User: The site on this antibiotic biosynthesis monooxygenase from Euzebyales mixes charged side chains and glutamines with a few nonpolar patches. How does a minibinder cover those patches while satisfying the polar groups around them?

Target: MAFGRIVFYPGGTEAQYQAVIDEIGPAFSDVPERIFHTAGASDGGWLMVIIWTSKEAFQRWAQEHIVPAHQRAGERGWQSQPETTDFETLHVLT

Starting binder: GVKEIEEVFAENFSLLKQALDRWDELSEEDRDIVDYIFDYVLAKMILFAGNLGKIGGNDEEAEEIIPKEEVERMKKNAEILKEILAK

Predicted complex (target, then binder):
């Protein structure tokens, strides 16, 4: 059983996504607790689907890396509040 | 204002880190509360960080982005986290 989250940023752009990823830096890759990450433009914003071994694992990583990355990105990052839907995964094929 | 908003973010994330450090000690109910608070505070921080240029240190602009009622909610969240951590 794994933690899934759908994230949507209204008005979000590829440039904002890349800016946040750039500020996370090397920590974005090689995360053993990340099972799946996909992201792209959708319906007037930026849509992401993530799957992690647990919500706790995601929250630890997010506090360590996502929070400071957004602070450093500032206006280059997201300018809207994310809308999220969580789900528990039964089956993941990649 | 800006200073108050920054202080409430810092306090909440500090308490949330402590809760995650002691995760295995928390009840399922307390874990659910921590999860909710983390998601709420993270979303507001992301919004605030992206609007820092518009805010420019101006308390009225900051209050448009993070209204006083949401600041008070995050203050209440911090007190709830302190209660959980005191158990």
């Amino acid at each position: 059983m794994a933690f899934g989250r759908i994230v949507f940023y209204p008005g979000g752009t590829e440039a904002q996504y890349q800016a946040v990823i750039d500020e996370i830096g090397p920590a974005f890759s090689d995360v053993p607790e990340r099972i799946f990450h996909t992201a792209g433009a959708s319906d007037g914003g930026w849509l992401m689907v993530i799957i992690w071994t647990s919500k706790e694992a995601f929250q630890r990583w997010a506090q360590e890396h996502i929070v400071p990355a957004h602070q450093r990105a500032g206006e280059r990052g997201w300018q809207s509040q994310p809308e999220t839907t969580d789900f528990e995964t039964l089956h993941v094929l990649t | 204002g800006v200073k108050e908003i920054e202080e409430v973010f810092a306090e909440n994330f500090s308490l949330l880190k402590q809760a995650l450090d002691r995760w295995d000690e928390l009840s399922e109910e307390d874990r659910d509360i921590v999860d909710y608070i983390f998601d709420y505070v993270l979303a507001k921080m992301i919004l605030f960080a992206g609007n820092l240029g518009k805010i420019g240190g101006n308390d009225e602009e900051a209050e448009e982005i993070i209204p006083k009622e949401e600041v008070e909610r995050m203050k209440k969240n911090a007190e709830i986290l302190k209660e959980i951590l005191a158990k």

Model: Every structure and binding outcome here is predicted, not measured. The binder uses two helices. On the first, Phe13, Lys17, Leu20 and Trp23 follow the target's helical stretch from Glu56 to Val67. On the second, Phe38 lies against that same stretch, Asp39 pairs with target Arg5 and Lys55, and Ile46 meets target His70, Trp78 and Pro82. This design is the first template. Each round swaps binder residues in the template, and only an improvement replaces it.

User: What does Phe13Tyr/Asp21Asn/Asp35Gly do to binding?

Model: Predicted binding is about unchanged, so the template stays. Tyr13 keeps target Val67 and adds a hydrogen bond to the backbone of target Gln63. Gly35 gives up contact with target Lys55, and Asn21 remains peripheral. Binder Trp23 also loses its hydrogen bond to target Glu56, so gains and losses may cancel.

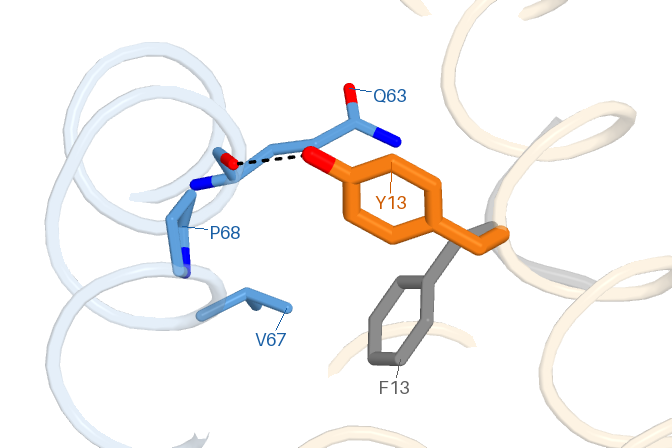
Phe13Tyr near target Gln63, Val67 and Pro68, with the old side chain gray, the new one orange and target residues blue. These views use one predicted model apiece and draw its polar contacts as dashes; some don't hold up in repeat predictions, and the text doesn't count them.

User: Would Asp35His/Lys44Glu bind more weakly than the template, or more strongly?

Model: Far more weakly, the prediction says. In the template, Asp35 hydrogen-bonds to target Gln59 and rests against Lys55, while binder Lys44 hydrogen-bonds to target Gln81. Removing one charge and reversing the other may upset these polar contacts, but the variant cannot be placed reliably, so its own contacts are unknown.

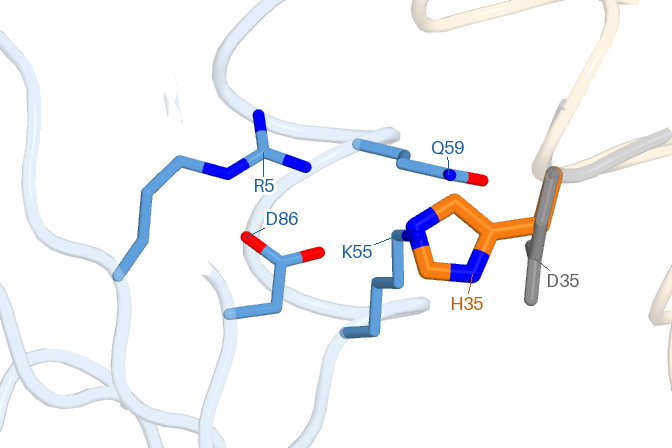
Asp35His overlaid on the template's pose, near target Lys55 and Gln59.

User: Does Phe38His/Ala43Lys/Asn51His hold the target more firmly?

Model: No, it is predicted to hold far less firmly, with no dependable binding position. The template's Phe38 covers target Gln59, Ala62 and Gln63, its Ala43 fits against target Gln81 and Pro82, and its Asn51 bonds to the backbone of target Gln79. A more polar ring or a long lysine in alanine's place could each spoil the fit.

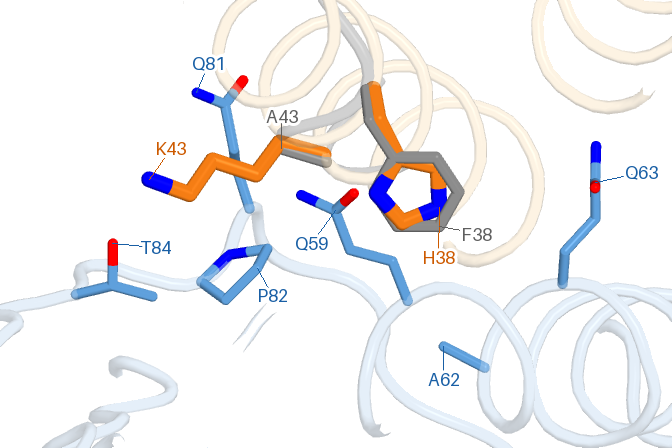
Phe38His/Ala43Lys overlaid on the template's pose, near target Ala62, Gln63, Gln81 and Pro82.

User: Is Ala49Val/Glu61Ala enhancing, neutral or detrimental for affinity?

Model: Enhancing, as computed, and this becomes the template. Val49 sits against target His70 as alanine did, and its two extra carbons plausibly cover more of the ring. Binder position 61, on the third helix, makes no lasting target contact either way. Valine is the easier explanation, though the two swaps are not separated.

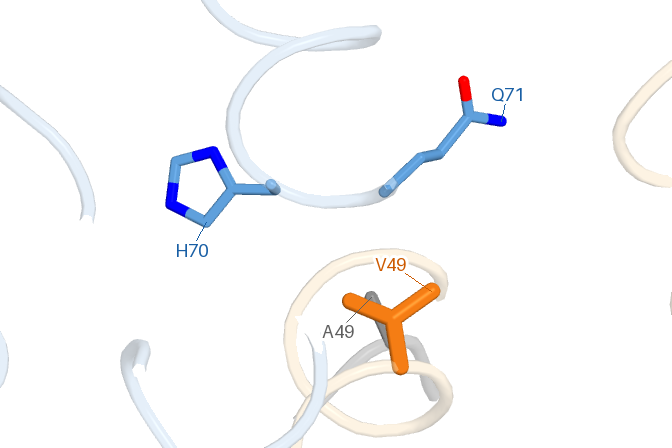
Ala49Val beside target His70 and Gln71.

User: What consequence does Leu20Gln/Phe38Tyr have?

Model: Predicted binding becomes much weaker. Leu20 lay across target Gln59, Arg60 and Gln63, whereas the new glutamine hydrogen-bonds to the first two. Tyr38 bonds to target Gln63 but leaves Ala62. The binder shifts, and its Phe13 comes off target Val67. The new hydrogen bonds, which compete with water, apparently fail to repay the lost packing.

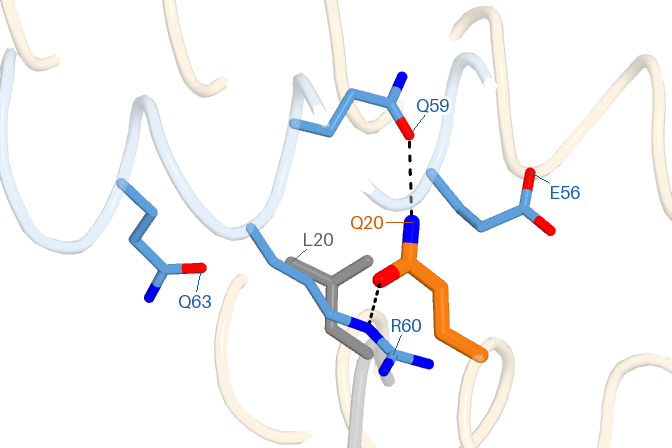
Leu20Gln among target Glu56, Gln59, Arg60 and Gln63.

User: Would Lys17His/Lys44Thr/Ile46Tyr be weaker or stronger?

Model: Much weaker, by prediction. His17 loses lysine's backbone hydrogen bond to target Gln63, and Thr44 still bonds to target Gln81 but no longer lies against it. Tyr46 keeps isoleucine's partners and adds target Tyr9 and Ile66. The large ring may crowd that patch, although the contacts do not establish the cause.

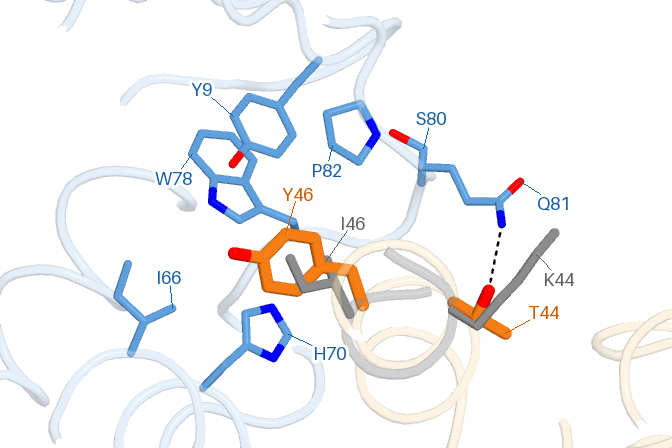
Ile46Tyr/Lys44Thr with target Tyr9, Ile66, His70, Trp78 and Gln81.

User: Does Val34Phe/Met45Tyr/Gly53Pro leave the target bound more firmly?

Model: Yes, more firmly in the model, and all three swaps join the template. Phe34 rests on target Gln59, which valine only grazed. Tyr45 keeps methionine's contact with target Val67, though not with His70. Pro53 trades a backbone hydrogen bond to target Glu75 for packing against it. The rings may offer broader, less flexible surfaces, but this round cannot apportion the gain.

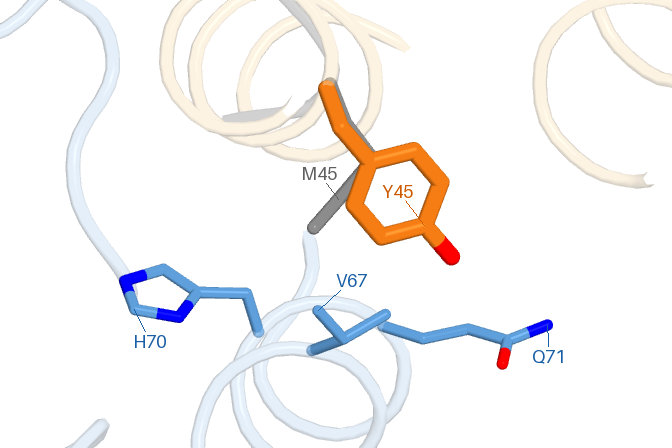
Met45Tyr near target Val67, His70 and Gln71.

User: How would you classify Lys17Arg/Phe34Val?

Model: Detrimental to predicted affinity. Arg17 keeps the positive charge but loses the backbone hydrogen bond to target Gln63, and Val34 hardly reaches target Gln59. Either loss could contribute, and keeping a charge does not guarantee keeping a contact.

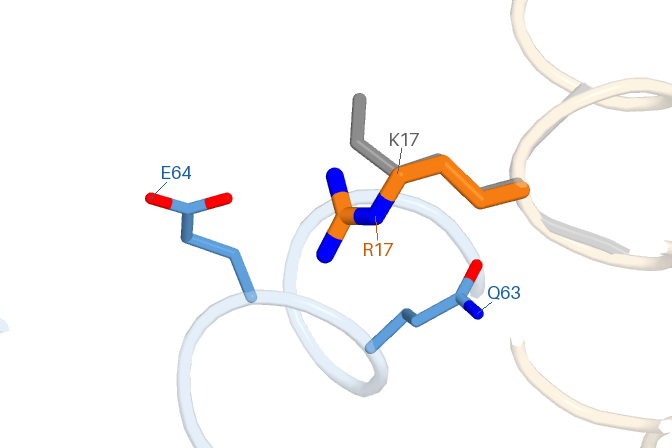
Lys17Arg beside target Gln63 and Glu64.

User: What happens to binding with Phe38His/Val49Leu?

Model: It is predicted to weaken. His38 retains target Gln59 and Gln63 but loses Ala62, whose methyl group suits a nonpolar ring. Leu49 meets target His70 and Gln71 just as valine does. Binder Tyr45 gains a hydrogen bond to target Gln71, while binder Ile46 slips off target Pro82. Poorer nonpolar packing is a plausible cause.

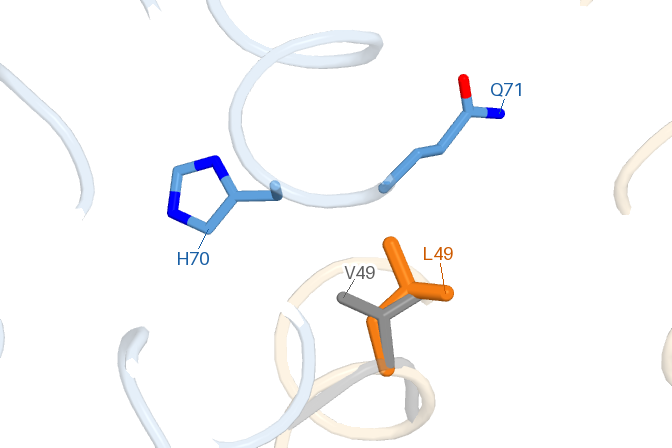
Val49Leu beside target His70 and Gln71.

User: Is Phe38Tyr/Tyr45Met weaker than the template, or stronger?

Model: Weaker, as modelled. Tyr38 hydrogen-bonds to the target backbone at Gln59 and Gln63, but again loses Ala62, suggesting that its hydroxyl alters how the ring sits. Met45 returns to target Val67 and His70. That reversal may also surrender some of the earlier gain.

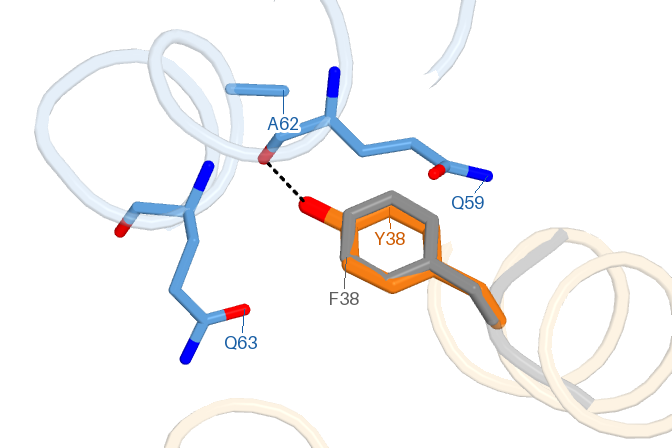
Phe38Tyr with target Gln59, Ala62 and Gln63.

User: Does Ile46Leu/Asn51Ile/Pro53Ala give a firmer hold?

Model: No, the computed hold is far looser. Leu46 keeps target His70 and gains Ile66 but leaves Trp78 and Pro82, so the position of the side chain's branch may matter. Ile51 has no amide to bond with the backbone of target Gln79, while Ala53 still touches target Glu75. The grip on the target's loop seems to suffer, even though binder Gly50 and Lys54 pick up bonds to target Gln79.

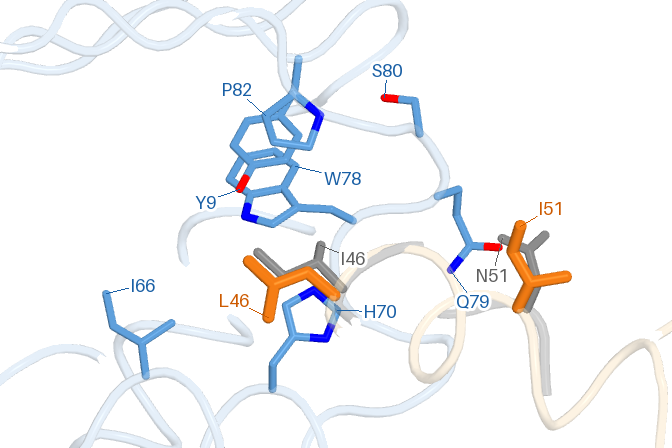
Ile46Leu/Asn51Ile near target Ile66, His70, Trp78, Gln79 and Pro82.

User: Is Leu16Ser/Asp39Tyr/Gly50Asn enhancing, neutral or detrimental?

Model: Strongly detrimental in the prediction, which finds no trustworthy arrangement. Tyrosine cannot replace the salt bridges from Asp39 to target Arg5 and Lys55. Leu16 and Gly50 only brush the target in the template, but replacing them could disturb the binder's fold or crowd the target's loop.

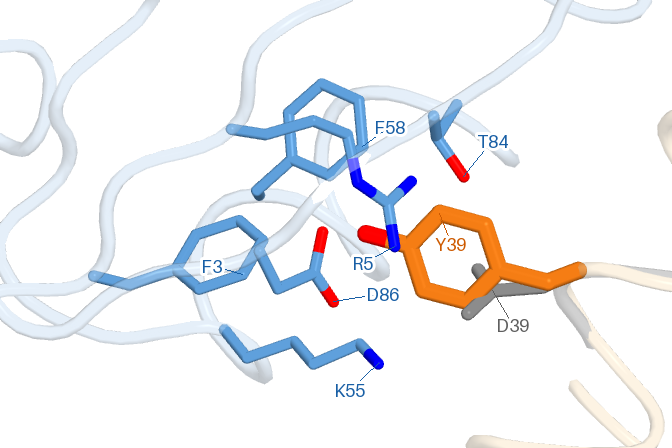
Asp39Tyr overlaid on the template's pose, near target Arg5, Lys55 and Asp86.

User: What effect does Phe38Met/Asp39Ser/Asn51Gln have?

Model: Modelled binding becomes much weaker. Met38 keeps only target Gln63, and Ser39 forms neither salt bridge. Gln51 preserves the bond to the backbone of target Gln79 and adds another to that residue, while binder Asp35 now pairs with target Lys55. These additions apparently cannot make up for the missing ring and carboxylate.

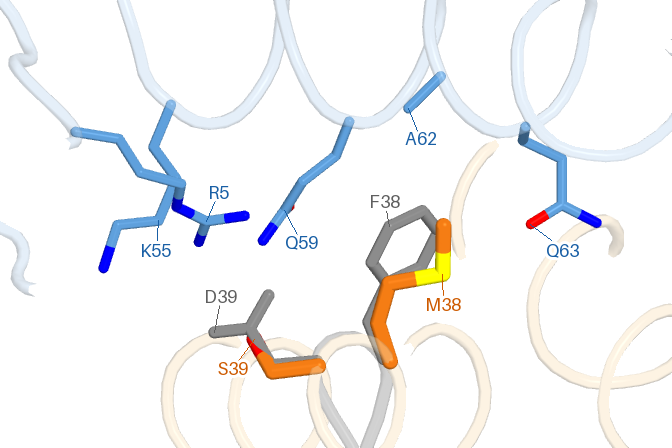
Phe38Met/Asp39Ser with target Arg5, Lys55, Gln59, Ala62 and Gln63.

User: Would Ala43Ser/Glu63Ser/Pro67Ser bind more weakly or more strongly?

Model: Probably neither, as the predictions are roughly equal, and the template stays. Ser43 is nearly as small as alanine and still fits against target Gln81 and Pro82, although binder Ile46 loses the latter. The binder's own positions 63 and 67, in its third helix and a loop, have no persistent target contact.

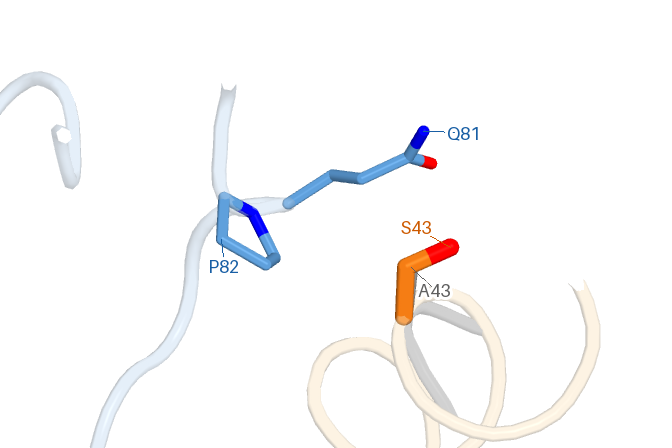
Ala43Ser beside target Gln81 and Pro82.

User: Is the target held more firmly with Phe34Val/Pro53Gly/Ile55Leu?

Model: No, about as firmly by prediction, so these swaps are not kept. Val34 leaves target Gln59, Gly53 only skims target Glu75, and binder position 55 stays off the interface. New hydrogen bonds from binder Lys54 to target Glu75 and Gln79 may compensate. This hints, without proof, that Tyr45 mattered in the gain it shared with Phe34 and Pro53, and Arg17 in the loss it shared with Val34.

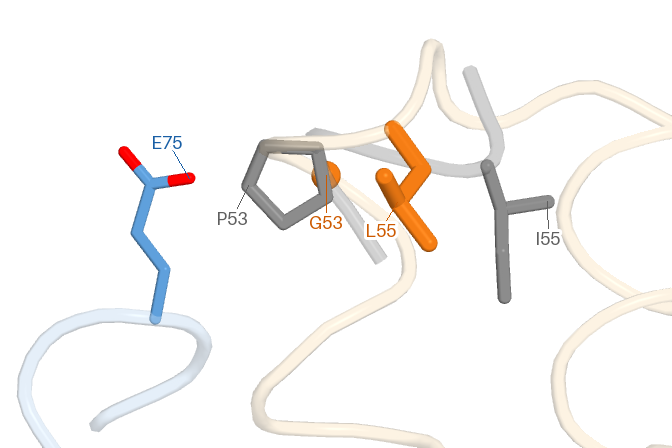
Pro53Gly/Ile55Leu shown with target Glu75.

User: How does Phe38Lys/Pro53Glu rate for affinity?

Model: Strongly detrimental, as computed. Lys38 abandons all three of the ring's partners for target Val67, and Glu53 brings a negative charge close to target Glu75. Binder Asp39 also loses its salt bridge to target Lys55. Lost packing and charge repulsion probably add together.

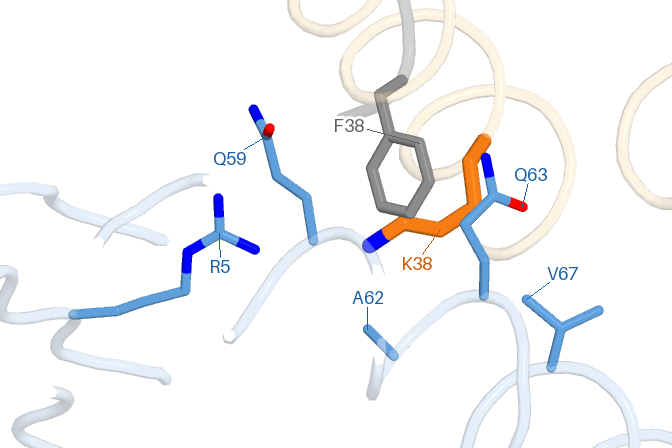
Phe38Lys with target Gln59, Ala62, Gln63 and Val67.

User: What does Tyr45Pro/Pro53Gly do to binding?

Model: Binding is expected to become much weaker. Neither new residue keeps a steady hold on the target. Binder Lys44 loses its bond to target Gln81, and binder Ile46 leaves target Trp78 and Pro82. Proline lacks the backbone hydrogen that a mid-helix position needs, so Pro45 may distort this segment. Gly53 was tolerated in an earlier combination.

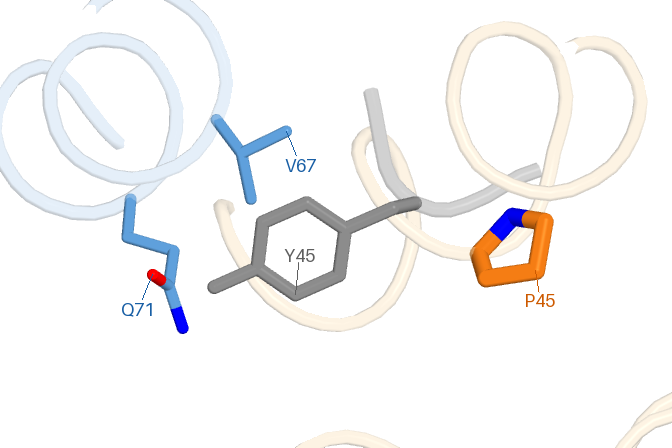
Tyr45Pro near target Val67 and Gln71.

User: Would Leu16Pro/Lys17Glu come out weaker or stronger?

Model: Much weaker, according to the prediction. Pro16, like leucine, only grazes target Gln63, and Glu17 loses the backbone hydrogen bond to it. Binder Leu20 and Phe34 both come away from target Gln59. Proline may deform the first helix, and the charge reversal could also contribute.

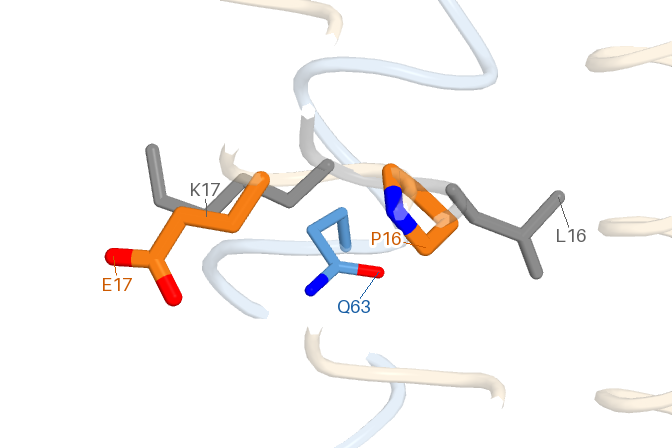
Leu16Pro/Lys17Glu near target Gln63.

User: Which design comes out best, and what does this target want from a binder?

Model: The best carries Val34Phe/Met45Tyr/Ala49Val/Gly53Pro/Glu61Ala. It is predicted to bind far better than the starting design, with a confidently modelled interface.

Final binder: GVKEIEEVFAENFSLLKQALDRWDELSEEDRDIFDYIFDYVLAKYILFVGNLPKIGGNDEAAEEIIPKEEVERMKKNAEILKEILAK

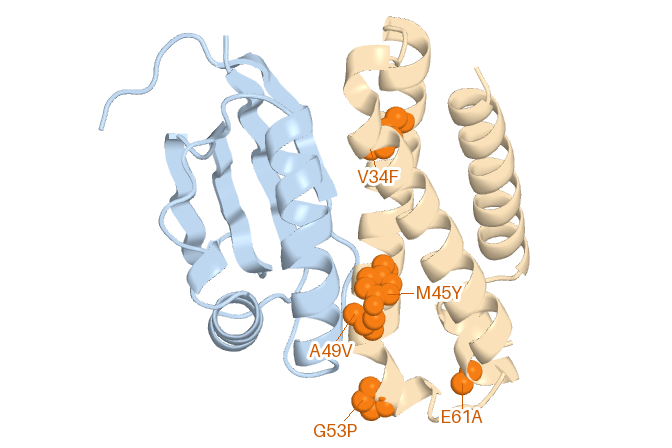
The whole final complex, with the target pale blue, the binder pale orange and side chains that differ from the start as orange spheres.

User: Which side chains should a designer keep, and what should be avoided?

Model: The swaps all come in groups, so preferences at single positions are inferences. At the centre, the predictions favor binder Phe38 over target Gln59, Ala62 and Gln63, since every variant with histidine, tyrosine, methionine or lysine there fares worse. They also favor the carboxylate of Asp39 beside target Arg5 and Lys55, and the branched, nonpolar Ile46 against target His70, Trp78 and Pro82.

Around that centre, they favor nonpolar Leu20 along the target helix, aromatic rings at binder positions 13 and 45 against target Val67, and compact Val49 on target His70. Facing the target's loop, the preferred binder has a small residue at 43 and hydrogen-bonding side chains at 44 and 51. Binder Lys17 is worth keeping, while Phe34 and Pro53 appear more replaceable.

The predictions disfavor proline at binder positions 16 and 45, an acid beside target Glu75, and giving up snug nonpolar packing in exchange for extra hydrogen bonds.